# Minibinder mutations against a Paraclostridium PTS EIIA protein

The target was a PTS EIIA type-2 domain-containing protein from Paraclostridium.

Target sequence: MIVNKNLKAKDQIDVLYKIADIAKENKIVNCSRTYLKGLLEREKQFSTGIGNGIAIPHCRCDVVNEIEIIICALGEPIDWNSIDNEPVDLVIALAIPNKNINHEYLSIISKLARLLMDENYVNELKSFKDEKDIIRKIKSTIK

Starting binder sequence: GLSVREIAEINLANDEKRLKELIEAGDPKYKKEINQLKGKILILYVDFPGMFKDPKERKDYLKRQ

A model of the two together, with the target as the first chain:
């Protein structure tokens, strides 16, 4: 799990571009361009902006070897066409292998989507100053 | 115990029932809860095509959102 505390970006596409670069640099994906394309294709189906300033961009992608999470706090709020019409300031990106892992994928996305829409959980998550606390909290959610 | 899919099916059914009740109530104080329920339901329909709603119903549902 990777945390970037102050990602500077001009718009949603720039955020996703930079997340794909982080994924490549950290060997989460074998090809950043393929991962970025998958993230963009998923956003076109329906926005991953789930409310409370949170987005969960994700895709199942052949260039991913194992499930991984990239967390980015944005330097400036960015429009994500979120369900509550609010801009996003925290991005929780998922990299998911495109194999028969539907039960693991369903488990993770279901748990995250339910808790990240809970205002108290989100406020607690955003209150952490140390990235280790953010990582610990999210790991407890998906296990 | 229940499987991950069975838990998701139960949560989805409860969320859809609650959403219908709140929409029928028509009270603006439920706007935030309505959005949260819509979001939880949409994630499942978008990310698991055919699993929780047949493909035609899924397509029609997503068009209306």
């Amino acid at each position: 799990m990777i945390v970037n505390k102050n990602l500077k970006a001009k718009d949603q596409i720039d955020v996703l571009y930079k997340i794909a670069d982080i994924a490549k640099e950290n060997k989460i994906v074998n090809c950043s361009r393929t991962y970025l394309k998958g993230l963009l294709e998923r956003e076109k189906q329906f926005s991953t902006g789930i409310g409370n300033g949170i987005a969960i961009p994700h895709c199942r992608c052949d260039v991913v070897n194992e499930i991984e999470i990239i967390i980015c706090a944005l330097g400036e709020p960015i429009d994500w066409n979120s369900i509550d019409n609010e801009p996003v300031d925290l991005v929780i990106a998922l990299a998911i292998p495109n194999k028969n892992i539907n039960h693991e994928y369903l488990s993770i996305i279901s748990k995250l989507a339910r808790l990240l829409m809970d205002e108290n959980y989100v406020n607690e998550l955003k209150s952490f100053k140390d990235e280790k606390d953010i990582i610990r909290k999210i790991k407890s959610t998906i296990k | 115990g229940l499987s991950v899919r069975e838990i998701a099916e139960i949560n989805l059914a409860n969320d859809e029932k609650r959403l219908k009740e709140l929409i029928e109530a028509g009270d603006p104080k439920y706007k935030k809860e309505i959005n949260q329920l819509k979001g939880k339901i949409l994630i499942l329909y978008v990310d698991f095509p055919g699993m929780f709603k047949d493909p035609k119903e899924r397509k029609d549902y997503l068009k209306r959102q």

All structures and binding effects described here came from computation, not experiment.

## V4F, D47L and R64K

The first mutant changed one residue in each binder helix. V4 in helix 1 had rested against target L106 and S107, while R64 in helix 3 had no consistent partner. D47 in helix 2 had formed a salt bridge with target R42 and hydrogen bonds to target H58 and Y105.

Predicted affinity fell sharply, and no reliable binding mode emerged. Leucine could make none of the aspartate's polar bonds, a plausible cause, although the three mutations were not separated.

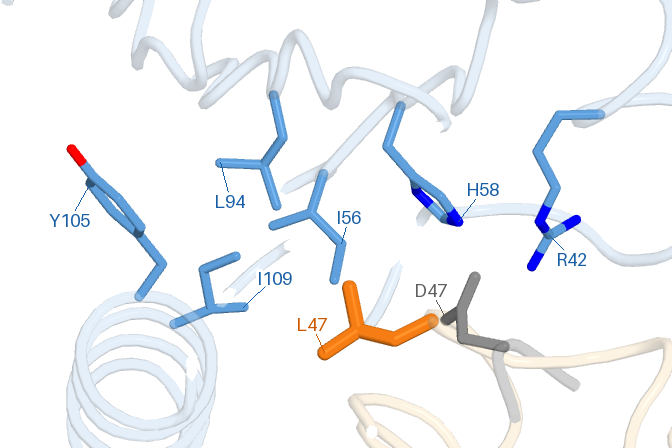
Binder mutation D47L, with the old side chain in gray, the new one in orange and target residues including R42, H58 and Y105 in blue. Only one of the repeated predictions is pictured each time, with dashes for its possible hydrogen bonds; the description keeps to bonds found in a majority of the models.

## K40W, D47E and R58A

This mutant lengthened the binder's D47 to glutamate, alongside K40W and R58A. K40 in helix 2 had lain against target M117 and the like-charged R114, and R58 in helix 3 had grazed target Q45.

The combination underperformed badly in silico and could not be placed on the target with confidence. Keeping the charge at position 47 was not enough in this setting, but any of the three mutations could have been responsible.

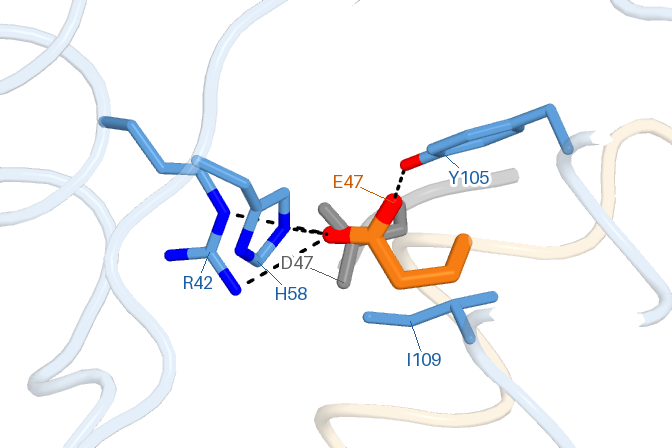
Binder mutation D47E among target R42, H58, Y105 and I109.

## R58V

Binder R58, with its marginal contact to target Q45, was changed alone to valine.

The mutant was expected to be a much weaker binder, and its position on the target was uncertain. So small a contact did not explain the loss. Valine's branching near the backbone may have disturbed helix 3, or the fold may have depended on the arginine.

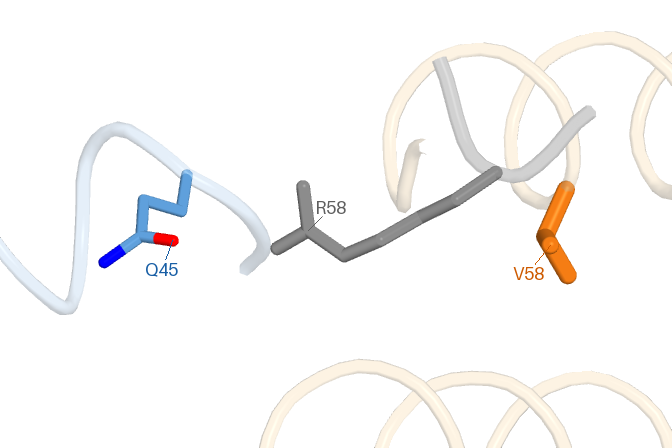
Binder mutation R58V near target Q45, with the mutant overlaid on the parent's pose.

## K32R, Q36V and F48W

In binder helix 2, K32 had formed a salt bridge with target E119, and Q36 had touched target M117 and hydrogen-bonded to its backbone. F48, in the following loop, had nestled against target Y105, L106 and I109.

Together the mutations were predicted to stabilize the complex, and this mutant became the parent sequence. In a shifted pose, R32 hydrogen-bonded to the backbone of target L116 and M117, made a backbone hydrogen bond with target N52 and lay against E119. V36 met target A113 and M117, and W48 met target H103 and L106. Elsewhere, binder N35 gained hydrogen bonds to target N52 and D84 and binder E33 reached M117, while V4 and A8 in helix 1 lost their earlier contacts. Arginine's several hydrogen-bond donors may have suited the exposed backbone at the end of the target helix, though the gain belonged to the set.

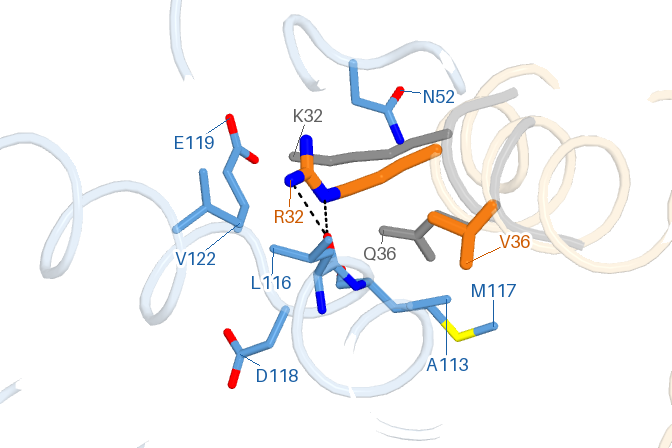
Binder mutations K32R and Q36V near target N52, A113, L116, M117 and E119, with the old binder overlaid on the new pose.

## K38I

Isoleucine replaced binder K38, a helix 2 residue that had only brushed target I83.

The modelled interface deteriorated severely, leaving no dependable pose. The contacts offered no clear reason, and a hydrophobic neighbor on the target proved a poor guide to what the position would accept.

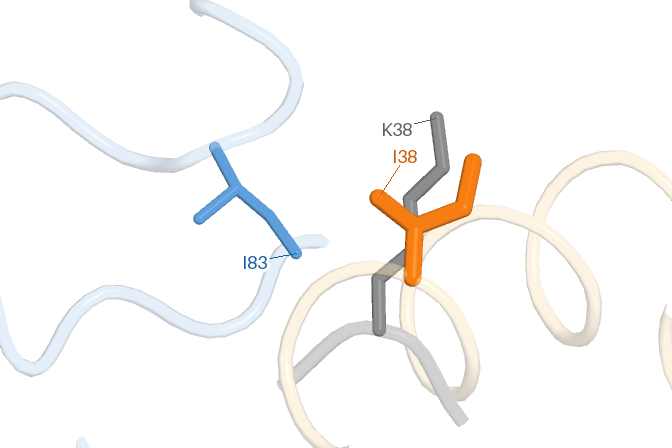
Binder mutation K38I beside target I83, with the mutant superimposed on the parent's pose.

## D47F

Binder D47, still bonded to target R42, H58 and Y105 and now also touching L106, became phenylalanine.

This single mutation was predicted to destabilize the complex greatly, and no convincing arrangement was found. A phenyl ring could neither pair with the arginine nor replace the hydrogen bonds, so the site probably needed a compact, negatively charged group.

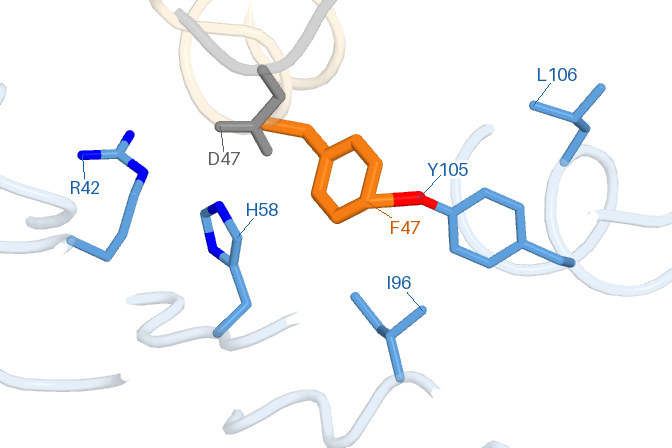
Binder mutation D47F with target R42, H58, I96, Y105 and L106.

## V4F

V4F was next tried alone. In the shifted pose, the binder's valine had been touching target E104.

The mutant outperformed the parent sequence in silico and replaced it. F4 spread across target H103, E104 and S107, and binder N35 settled against target N52. The broader ring may have covered this edge of the site better than valine did. The result also suggested that V4F had not been the main liability in the first mutant, although the background differed.

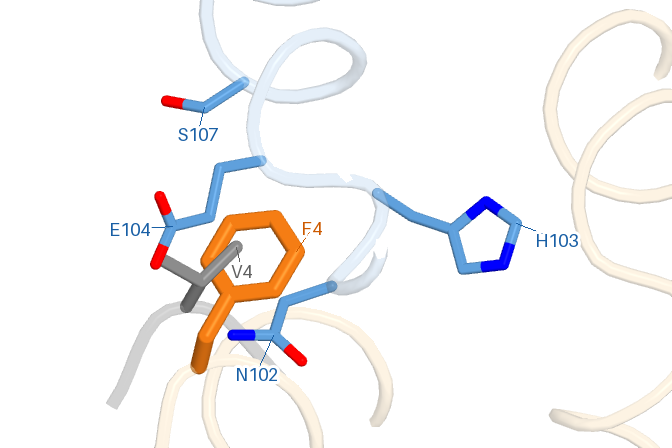
Binder mutation V4F beside target N102, H103, E104 and S107.

## E33I, I43W and Q65I

Binder E33 and I43, both in helix 2, had contacted target M117 and I109 respectively. The binder's terminal Q65 had leaned on target F46.

Predicted affinity dropped steeply, with no trustworthy pose to inspect. Tryptophan may have been too large for position 43, but its effect could not be separated from those of the two isoleucines.

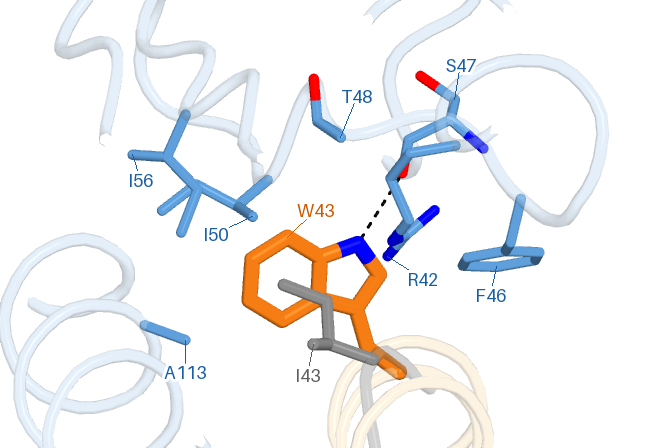
Binder mutation I43W amid target residues including R42, F46, I50 and I56.

## F4T, G39V, I43W and V46L

This mutant removed the binder's F4 ring from target H103, E104 and S107 and enlarged three helix 2 residues. G39 had skimmed target I50 and I83, I43 had met target I109, and V46 had rested on target R42 and Q45.

A far weaker binder was expected, and the complex could not be modelled confidently. Added bulk on successive helical turns could have held helix 2 off the target, and the polar residue at position 4 may have contributed.

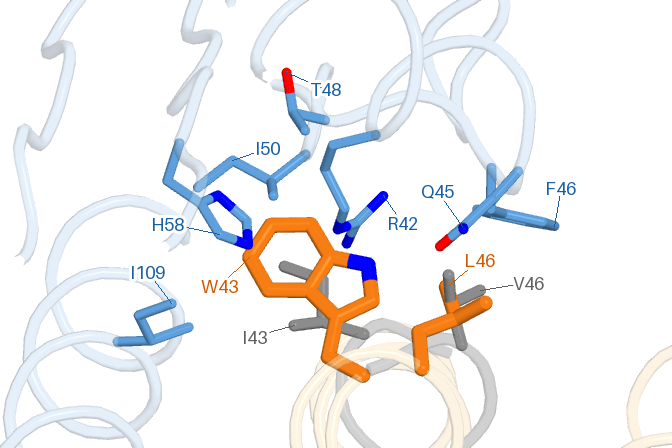
Binder mutations I43W and V46L near target R42, Q45, F46, H58 and I109.

## F4S

Serine alone replaced binder F4, which had covered target H103, E104 and S107.

The mutant underperformed the parent sequence by a wide margin in silico. S4 made no persistent contact with the target. Lost packing was one possible cause, and serine's polarity and modest tendency to form helices offered another.

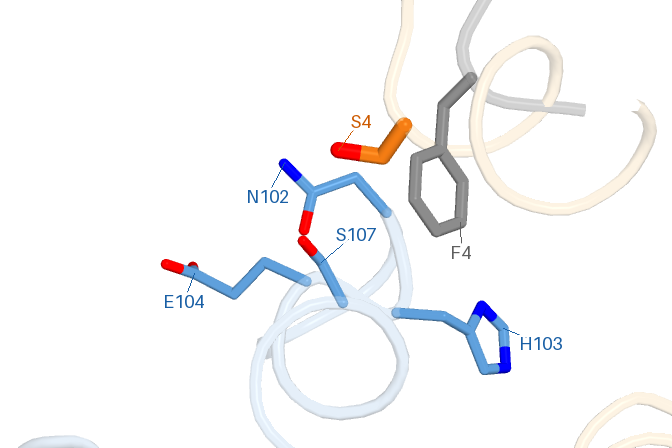
Binder mutation F4S with target N102, H103, E104 and S107.

## R32K, D47F, W48L and P55I

Three of these mutations fell at the interface. Binder R32 had engaged target N52, L116, M117 and E119; D47 had bonded to target R42, H58 and Y105; and W48 had lain on target H103 and L106. P55 in binder helix 3 had no regular target contact.

The set was predicted to destabilize the complex severely, and it yielded no credible pose. D47F had been very damaging alone and may have sufficed here, so little could be inferred about the others.

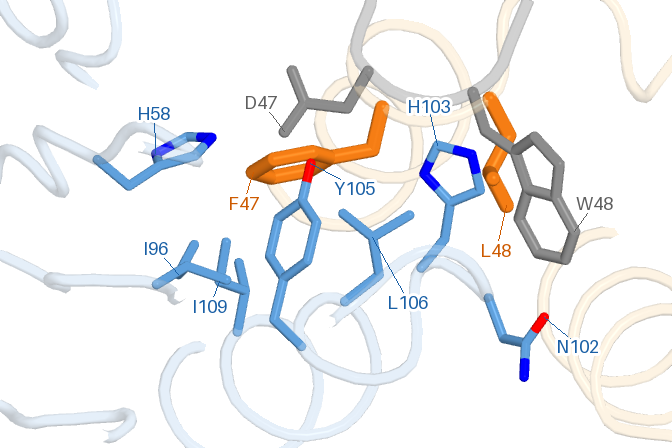
Binder mutations D47F and W48L near target H58, H103, Y105 and L106, with the mutant overlaid on the parent's pose.

## V36M, K40I, L42I and L62I

In binder helix 2, V36 had touched target A113 and M117, K40 had hydrogen-bonded to target S110, and L42 had sat against target F46. L62 in binder helix 3 had only just reached that same phenylalanine.

The modelled interface improved, and all four mutations entered the parent sequence. M36 added target R114 to the valine's contacts, I40 lay across target S110, A113 and R114, and both I42 and I62 pressed against F46. Binder D15 regained a salt bridge with R114 seen in the starting design, and binder I43 reached target H58. Removing a positive charge near R114 while extending nonpolar coverage probably outweighed the lost hydrogen bond, but no single mutation could be credited.

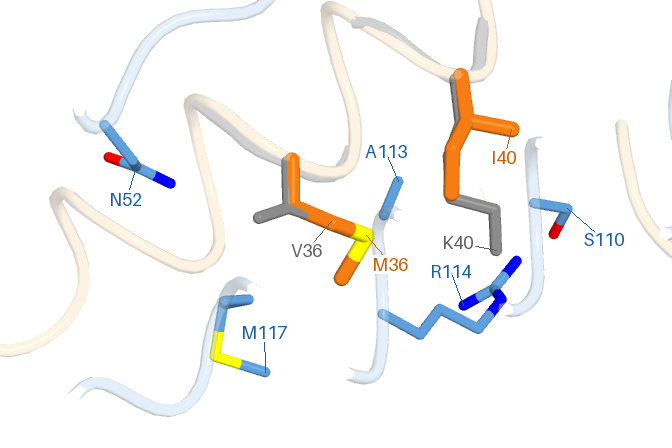
Binder mutations V36M and K40I with target N52, S110, A113, R114 and M117.

## R32E, M36S and D47F

This mutant reversed the charge of binder R32 beside target E119 and shortened M36, which had spanned target A113, R114 and M117. It also removed the D47 carboxylate from target R42, H58 and Y105.

Predicted affinity fell far below that of the parent sequence, and the binding mode was unresolved. Repulsion from E119 and reduced packing may have compounded the cost already seen for D47F.

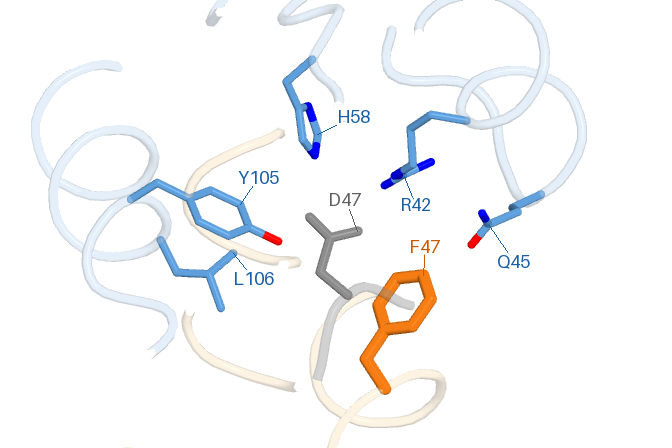
Binder mutation D47F near target R42, Q45, H58, Y105 and L106, with the mutant placed on the parent's pose.

## I42N

Binder I42, which had rested on target F46, became asparagine, a polar residue of similar size.

The result was expected to be a much weaker binder. N42 still touched F46, and binder D47 and R58 gained contacts with target H58 and Q45 respectively, but binder F4 slipped off target H103 and S107. An amide was probably a poor substitute for hydrocarbon against the aromatic ring, since burying it would cost hydrogen bonds to water.

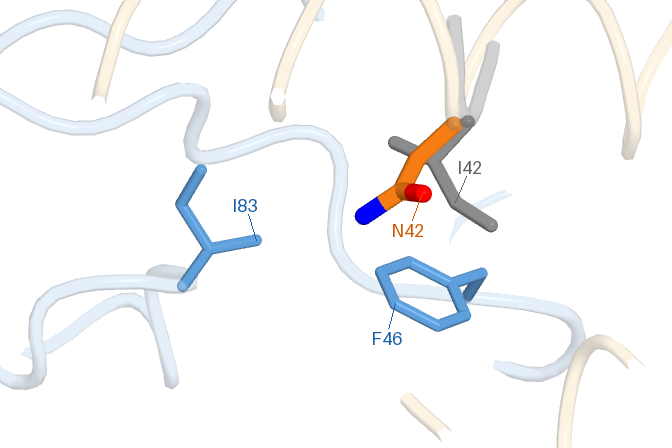
Binder mutation I42N beside target F46 and I83.

## R32N, I43Y and Q65S

Binder R32 had hydrogen-bonded to the backbone of target L116 and M117, I43 had contacted target H58 and I109, and Q65 had touched target F46.

In silico, the mutant underperformed heavily and found no well-defined placement. As with the I43W mutants, an aromatic residue at position 43 accompanied a large loss, which suggested crowding without proving it. Asparagine may also have been too short to replace R32.

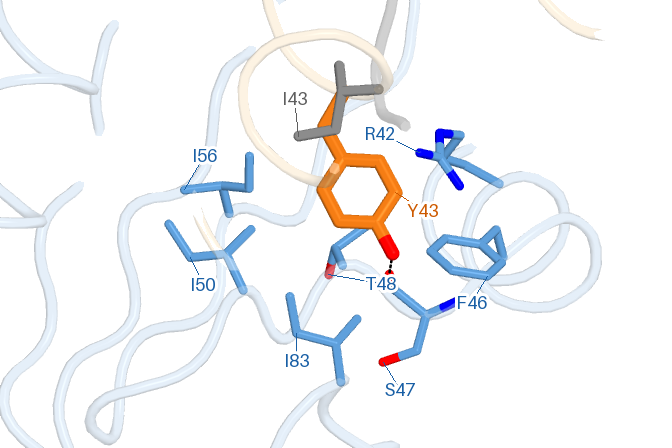
Binder mutation I43Y among target residues including R42, F46, I50, I56 and I83.

## R32W, E33I and I42K

Here tryptophan replaced binder R32 at its site against target N52, L116, M117 and E119. Binder E33 had been only lightly touching M117, and I42 had lain on target F46.

The modelled interface deteriorated, though less drastically than with I42N, and the pose moved. W32 kept most of the arginine's contacts and added target V122, but lost the hydrogen bond to M117. I33 remained peripheral, and K42 touched target F46 and I83, perhaps through its hydrocarbon stem. Binder R5 and A8 reached target H103 and L106 respectively, while binder N35 lost its hydrogen bond to target D84 and binder M36 left target A113. The new contacts apparently did not make up for a looser fit along helix 2.

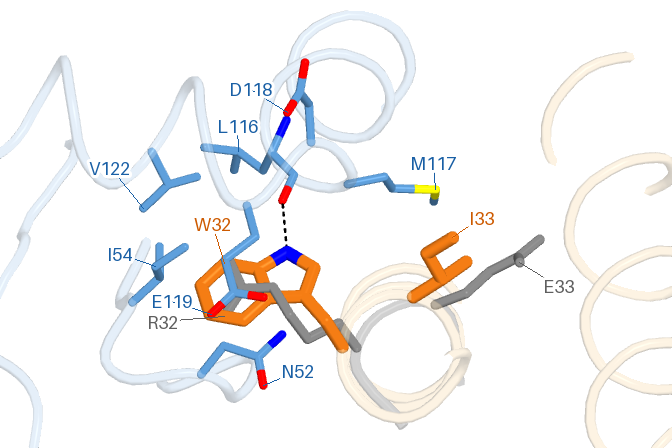
Binder mutations R32W and E33I near target N52, L116, M117, E119 and V122.

## F4A

The binder's F4, lying over target H103, E104 and S107, was trimmed to alanine.

Predicted affinity was essentially unchanged, and the parent sequence kept F4. Like serine, alanine made no lasting target contact, so losing the ring could not by itself explain the F4S result. Position 4 may have acted partly through helix 1 itself, since alanine and phenylalanine generally suit helices better than serine or valine.

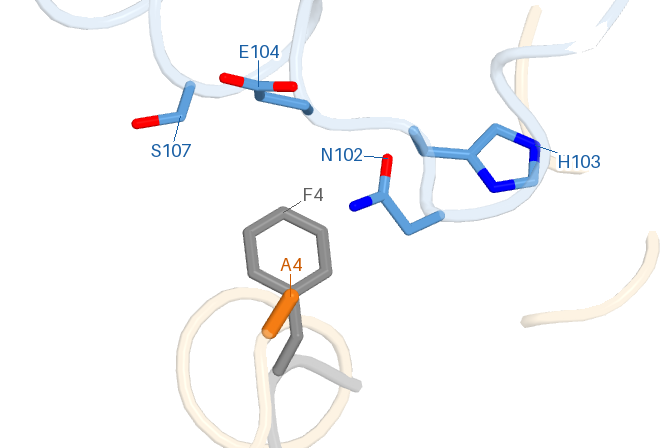
Binder mutation F4A next to target N102, H103, E104 and S107.

## W48L

Leucine replaced W48, the binder loop residue that had covered target H103 and L106.

The mutation was predicted to destabilize the complex. L48 retained both partners, but binder F4 lost target S107 and binder I43 lost target H58. The larger indole may have helped seat the neighboring parts of the interface.

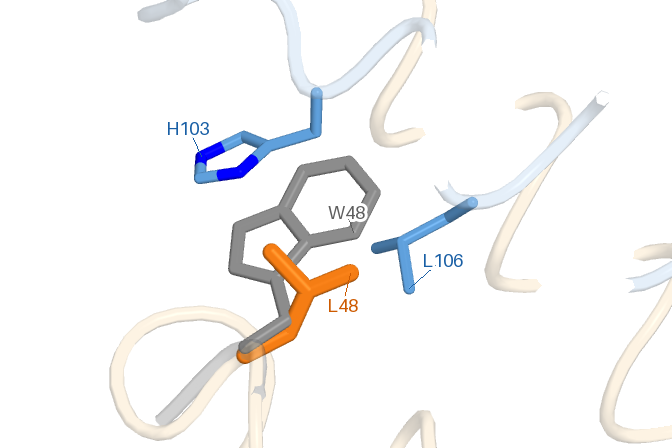
Binder mutation W48L against target H103 and L106.

## The resulting design and the target's preferences

The best design was the mutant that added V36M, K40I, L42I and L62I to the earlier K32R, F48W and V4F, with methionine superseding Q36V. It was expected to be a far stronger binder than the starting design, and its interface was modelled with confidence.

Final binder sequence: GLSFREIAEINLANDEKRLKELIEAGDPKYKREINMLKGIIIILYVDWPGMFKDPKERKDYIKRQ

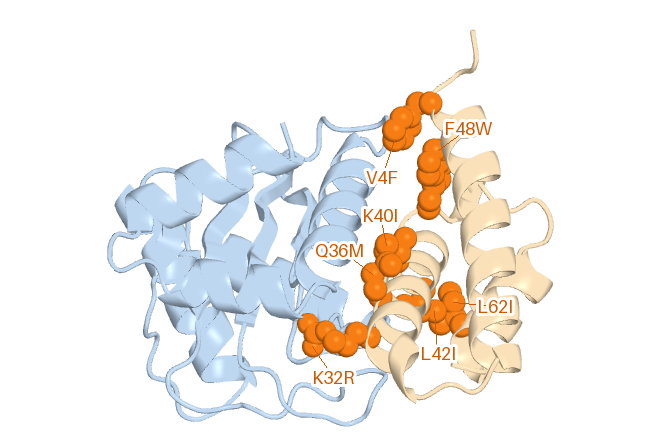
The whole final complex, with the target in pale blue, the binder in pale orange and side chains that differ from the start as orange spheres.

The predictions favored an interface carried by binder helix 2, with a polar anchor at each end. At one end, aspartate at position 47 engaged target R42, H58 and Y105. At the other, arginine at 32 bonded to the backbone of target L116 and M117, supported by binder N35 against target N52 and D84.

Between the anchors, the favored side chains were nonpolar and of moderate size: methionine at 36 and isoleucine at 40 along the target helix from S110 to M117, isoleucine at 43 against target H58 and I109, and isoleucines at 42 and 62 with valine at 46 around target F46. Several arrived together, so their individual value remained uncertain. On the flanks, binder D15 paired with target R114, tryptophan was preferred over leucine at 48, and position 4 accepted phenylalanine or alanine.

The predictions argued against replacing binder D47, placing polar residues at 42 or serine at 4, and, on evidence from combined mutations only, putting aromatic bulk at 43. They also favored keeping binder K38 and R58, where single changes to branched hydrophobic residues sharply lowered predicted affinity despite minimal contact with the target.